Interviewer: How does a nanobody grip a mostly helical surface where greasy side chains lie among charged ones? That is the problem on this MmcQ/YjbR family DNA-binding protein from Mucilaginibacter.

The target sequence: MPNAYQTVNVLKLIRETLLPLPGTREGNRLGDIGFYIQKKLLCLLKADGETLSLYHHDRDILIAANPDIYYITPHFQNYPYVLVRLPLIADEELIPLLINAWKLKANKTQLKAFEMLTKPGA

The starting nanobody, numbered sequentially like the target: QVQLQESGGGLVQAGGSLRLSCAASGTISGDNHMGWYRQAPGKEREFVATIYLVFVTRYADSVKGRFTISRDNAKNTVYLQMNSLKPEDTAVYYCAVIEFDFGRPSGSIKYWGQGTQVTVSS

Designer: It has to cover nonpolar surface without stranding charges away from water. Every structure and binding change here is a computed prediction, not an observation.

Interviewer: The first candidate is P105L, in the binder's CDR3, where proline grazes target E93. Does it sacrifice binding strength?

Designer: No, predicted strength improves greatly. Leucine packs against target L62, A65, Y70 and E93, probably filling a nonpolar patch that proline cannot reach. This becomes the parent sequence.

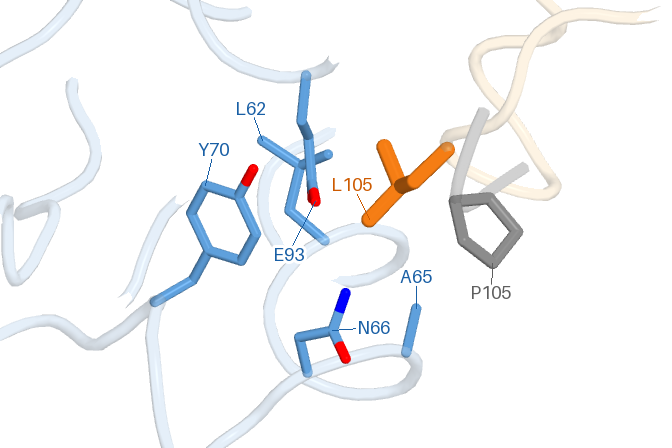
P105L overlaid near target L62, A65, Y70 and E93, with the old side chain gray, the new orange and the target blue. Throughout, dashed lines are the polar contacts of just the one model drawn; a bond that most other predictions lack is treated as absent in the text.

Interviewer: Next come T27N, F102L and L105K. T27 in CDR1 has no steady partner, F102 in CDR3 meets target P96, L97 and N100, and L105 covers that patch. What happens to affinity?

Designer: Predicted affinity falls sharply. The binder shifts, N27 stays free, and L102 and K105 only brush target L62 and A90, respectively. Losing two hydrophobic anchors may explain it.

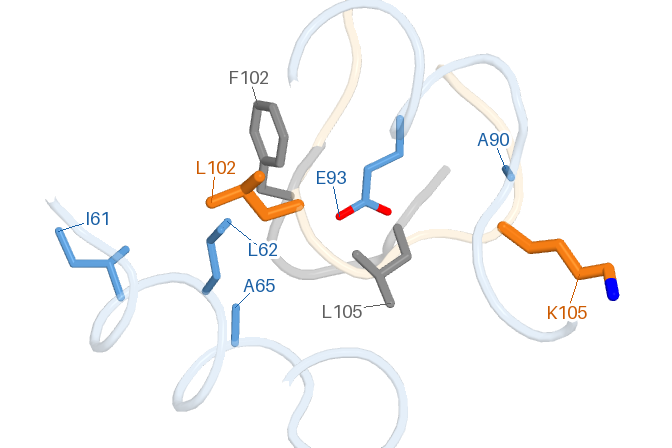
F102L and L105K overlaid near target L62, A65, A90 and E93.

Interviewer: Take Y52F and V56W in CDR2, with F100Y in CDR3. Y52 touches target I95 and P96, V56 touches E16, and F100 touches E93 and P96. Does this candidate retain less affinity than the parent sequence?

Designer: Yes, far less is predicted. No reliable pose emerges, and the changes cannot be separated.

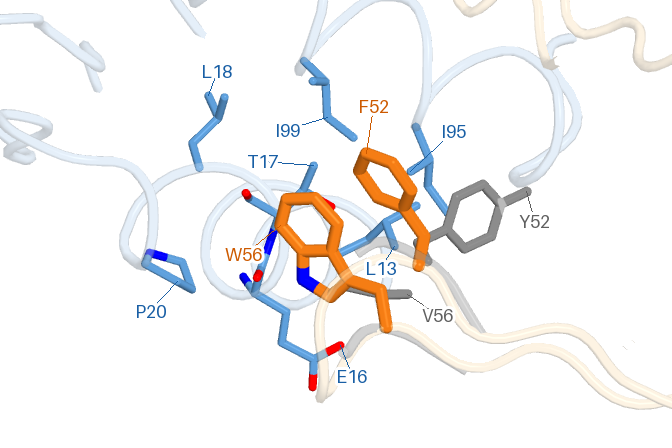
V56W and Y52F on the earlier pose, near target E16, T17 and I95.

Interviewer: Is V56F alone, replacing that valine against target E16, going to bind worse?

Designer: Yes, much worse in the model, with no convincing pose. A ring may be too bulky beside this helix, which would fit the tryptophan result too.

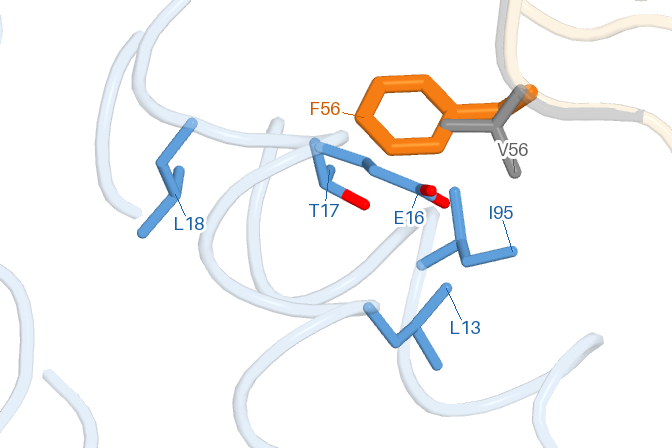
V56F on the earlier pose, near target L13, E16 and T17.

Interviewer: I only have budget for improvements. Do D31F, L53V and G103R together qualify? D31 in CDR1 forms a salt bridge with target K103, L53 in CDR2 meets T118, and G103 in CDR3 grazes I61.

Designer: They qualify; predicted binding goes up. F31 contacts target I99, W102, K103, L111 and F114, V53 meets I99 and F114, and the binder's R103 rests on I61. Burying nonpolar surface plausibly outweighs the salt bridge, though no change earns individual credit. All three join the parent sequence.

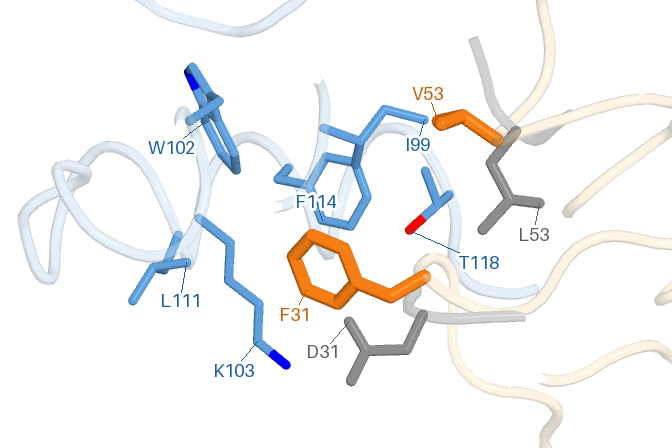
D31F and L53V near target I99, W102, K103 and F114.

Interviewer: S106 in CDR3 has no steady partner. Does S106T sacrifice strength?

Designer: No, predicted strength is preserved. Threonine finds no partner either, so its extra methyl seems to add nothing. Serine stays.

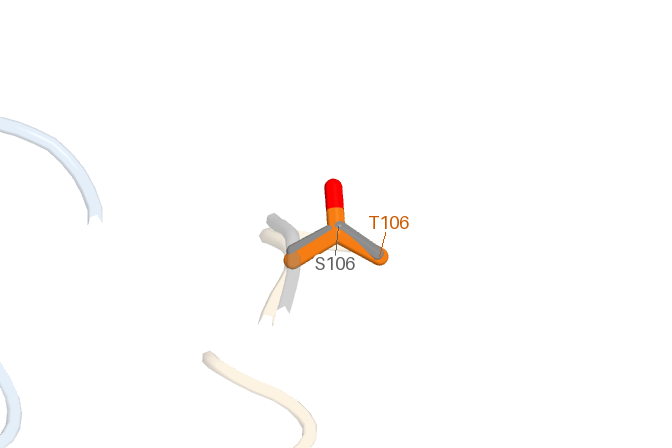
S106T, with no target residue close enough to draw.

Interviewer: G30 in CDR1 skims target F114. What does G30L do to affinity?

Designer: Computed affinity holds steady. Leucine reaches target I99, K103 and F114, but the pose moves and the binder's F31 loses W102 and F114. Gains and losses may cancel, and glycine stays.

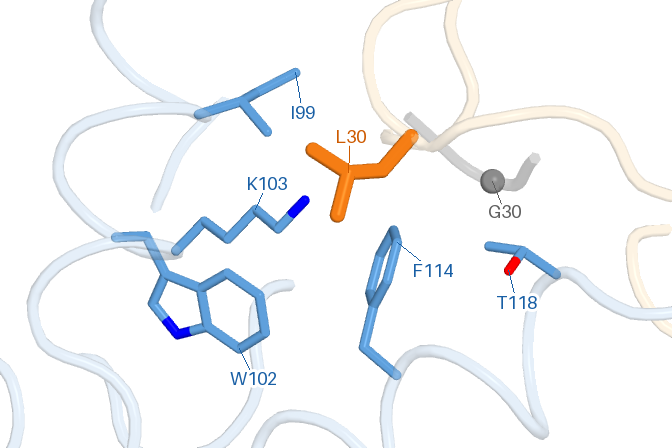
G30L near target I99, K103 and F114.

Interviewer: Does L105K alone, replacing the leucine on target L62, A65, Y70 and E93, retain less affinity?

Designer: Yes, far less by prediction. Lysine touches target N66 and E93 but abandons the other three. A nearby glutamate apparently cannot make up for the lost hydrophobic packing.

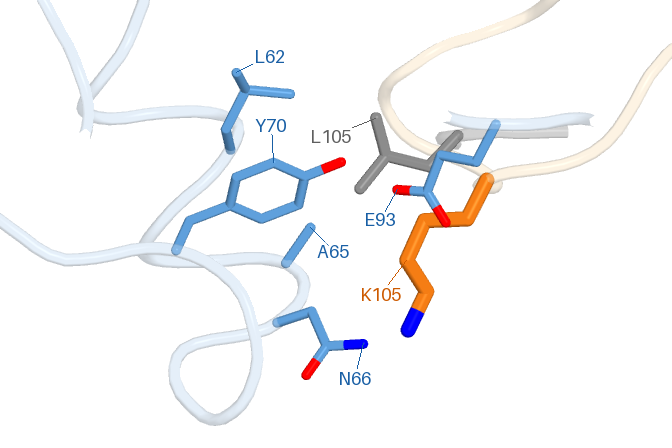
L105K near target L62, A65, N66 and E93.

Interviewer: Now R58S, F100I and L105R. R58 in CDR2 pairs with target D91 and touches I95, F100 lies on E93 and P96, and L105 fills its patch. Will binding be worse?

Designer: Yes, it is expected to be far worse, and the pose is uncertain. Charge at 105 is a suspect, given lysine, but a salt bridge and a ring also disappear.

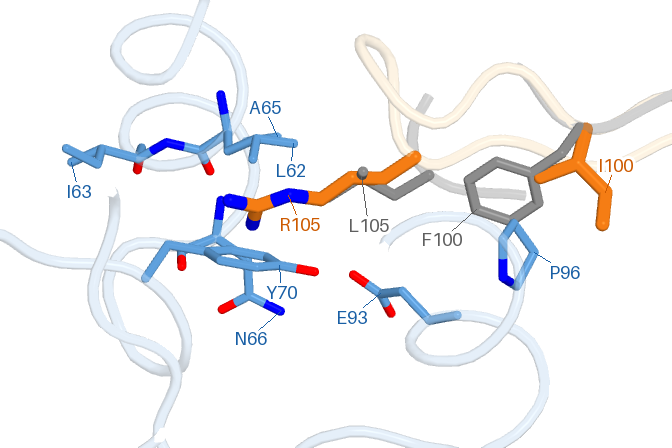
L105R and F100I on the earlier pose, near target L62, E93 and P96.

Interviewer: Does L105V, a shorter side chain for the patch around target L62, earn my budget?

Designer: It doesn't; predicted binding is flat. Valine loses target Y70 but keeps L62, A65 and E93, which seems sufficient. Leucine stays.

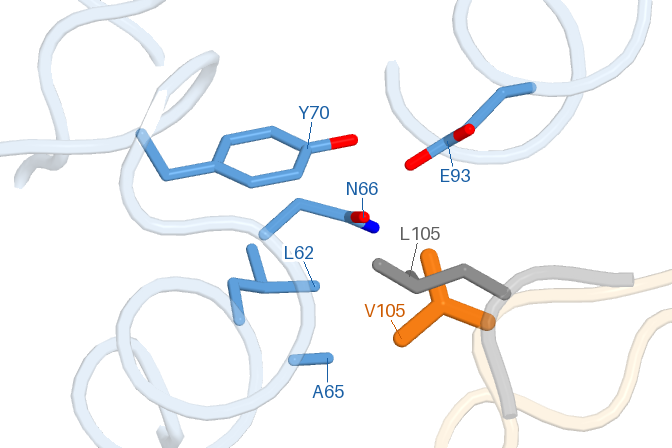
L105V near target L62, A65, Y70 and E93.

Interviewer: The binder's R103 rests on target I61. Does R103V cost strength?

Designer: No, modelled strength is preserved. Valine hardly reaches I61, suggesting that neither this contact nor the charge matters much. Arginine remains.

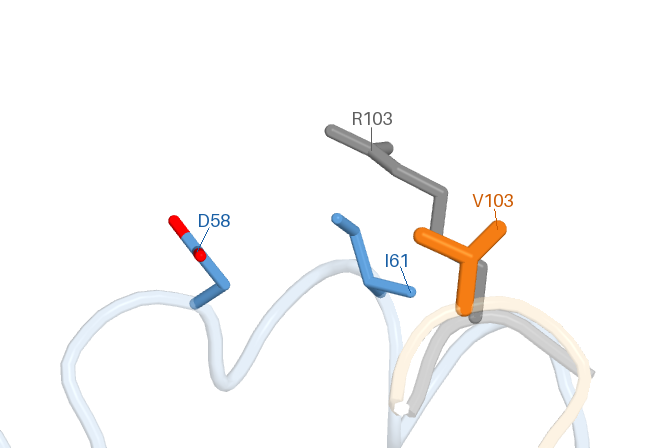
R103V near target D58 and I61.

Interviewer: What happens with Y52L, V54M and F102Y? Y52 lies on target I95 and P96, V54 in CDR2 on T118, and F102 on P96, L97 and N100.

Designer: Predicted affinity drops steeply, with no trustworthy pose. Removing one ring or adding a hydroxyl to another could disturb packing around target P96, but the cause is unresolved.

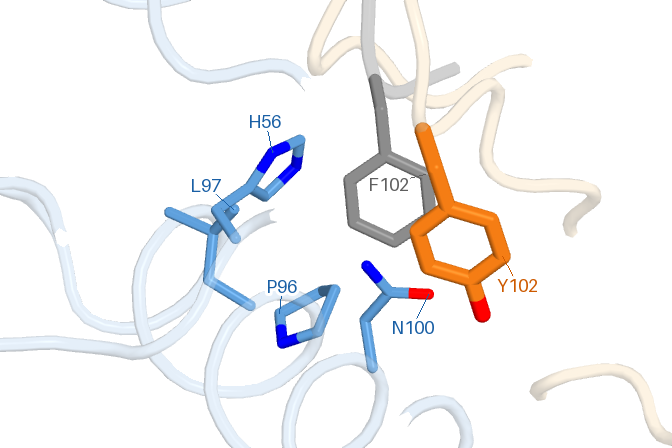
F102Y on the earlier pose, near target P96, L97 and N100.

Interviewer: Does L105W, replacing the leucine against target L62, A65, Y70 and E93, retain less affinity?

Designer: Yes, much less is predicted, and the model cannot place the binder confidently. Since leucine and valine both suit the patch, tryptophan is probably too large.

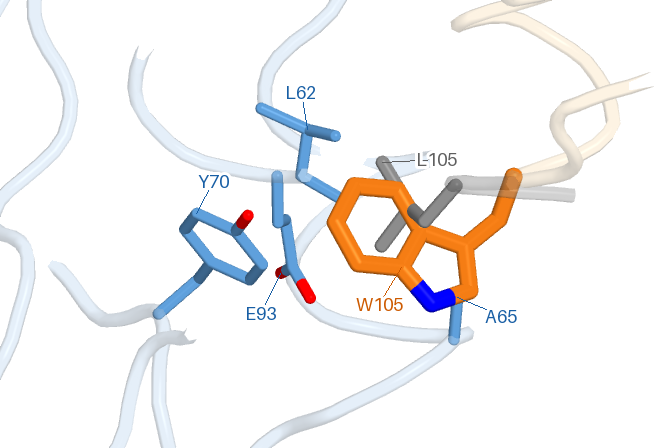
L105W near target L62, A65, Y70 and E93.

Interviewer: Consider G30W, F100T and R103I. G30 grazes target F114, F100 covers E93 and P96, and R103 touches I61. Will this candidate bind worse?

Designer: Yes, far worse in the prediction. W30 meets target W102, K103, L111 and F114, while the binder's F31 loses W102 and F114. T100 keeps only P96, and I103 still touches I61. Neighboring rings may compete, or the ring at 100 may be missed.

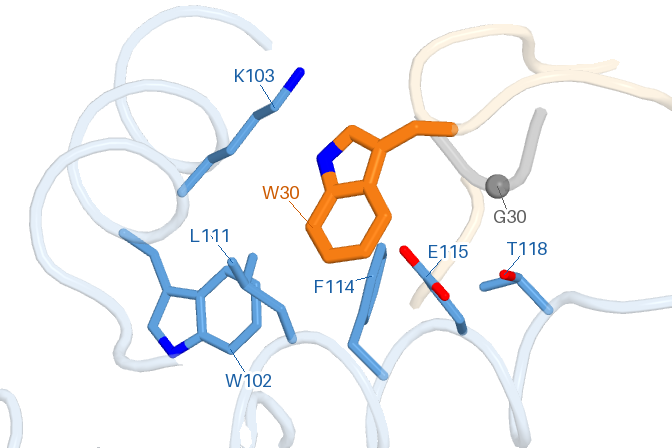
G30W near target W102, K103, L111 and F114.

Interviewer: Do Y52F, F55L and F100M merit the budget? Y52 contacts target I95 and P96, F55 in CDR2 contacts P20 and L21, and F100 contacts E93 and P96.

Designer: They don't; predicted binding goes far down. Without a dependable pose, there are no contacts to explain why.

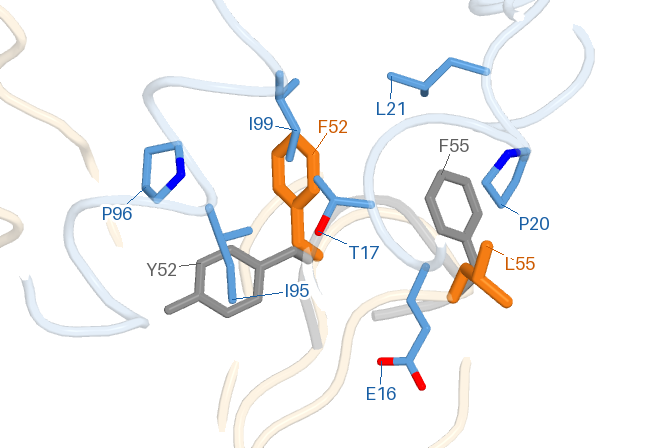
F55L and Y52F on the earlier pose, near target P20, L21, I95 and P96.

Interviewer: Do G30I, N32D and F55G sacrifice strength? G30 skims target F114, N32 in CDR1 has no steady partner, and F55 sits on P20 and L21.

Designer: No, predicted strength improves. I30 packs against target I99 and F114, while D32 and G55 make no lasting contact. The binder shifts, and its F31 trades target W102 and F114 for P96 and N100. Dropping the ring at 55 might let the loops settle better, but no change is isolated. This is the new parent sequence.

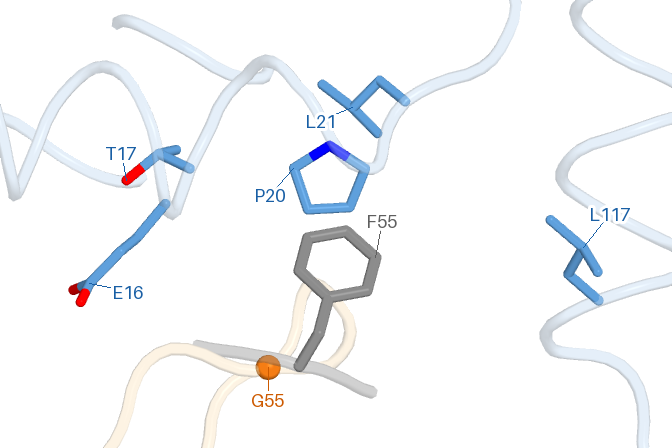
F55G near target T17, P20 and L21.

Interviewer: What happens with V54Y, F100Y and L105V? V54 now touches target T17, L21 and I99, F100 touches E93 and P96, and L105 touches L62 and E93.

Designer: Predicted affinity falls heavily. Y54 loses target L21, Y100 keeps its partners, and V105 adds A65. The pose shifts, pulling the binder's I30 off I99 and F31 off P96 and N100. Valine at 105 is tolerated in an earlier parent sequence, so I suspect the tyrosines.

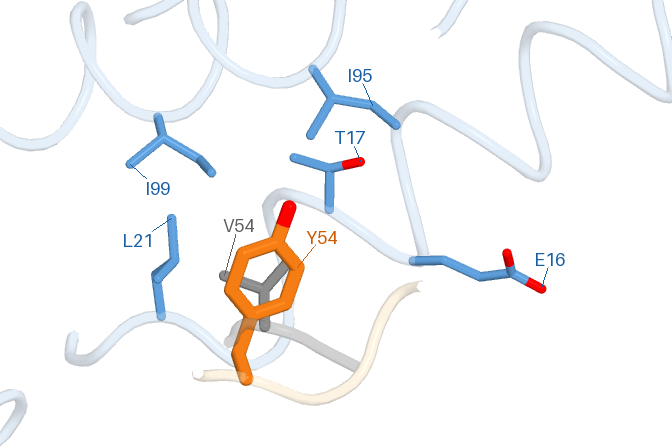
V54Y near target T17, L21 and I99.

Interviewer: Which design is best overall, and what does this target want?

Designer: The best carries G30I, D31F, N32D, L53V, F55G, G103R and P105L. Its predicted binding is far above the start, with a confidently modelled interface.

Its sequence: QVQLQESGGGLVQAGGSLRLSCAASGTISIFDHMGWYRQAPGKEREFVATIYVVGVTRYADSVKGRFTISRDNAKNTVYLQMNSLKPEDTAVYYCAVIEFDFRRLSGSIKYWGQGTQVTVSS

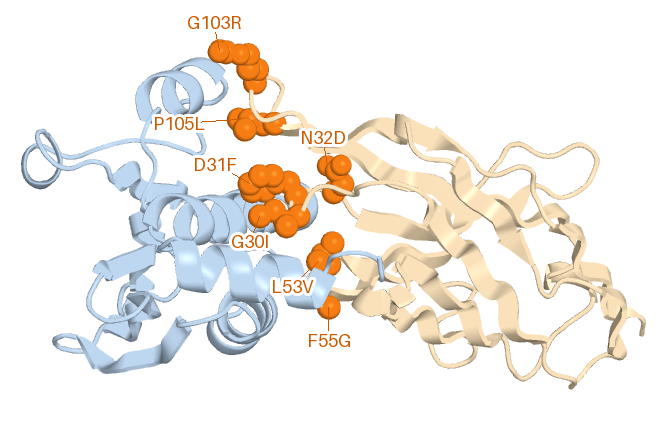
The whole final complex, with the target pale blue, the binder pale orange and changed side chains as orange spheres.

Designer: The predictions most clearly favor leucine or valine at binder position 105, against target L62 and E93. They also favor nonpolar residues at 30, 31, 53 and 54 around target I99 and F114, and a compact valine at 56.

Keeping the binder's Y52, F100 and F102 along target I95 to N100 looks prudent, as does R58 paired with D91. Every candidate altering them fares much worse, though always with other changes present. Binder positions 103 and 106 appear tolerant, and 55 can do without its ring. The predictions argue against positive charge or tryptophan at 105, and against aromatic bulk at 56.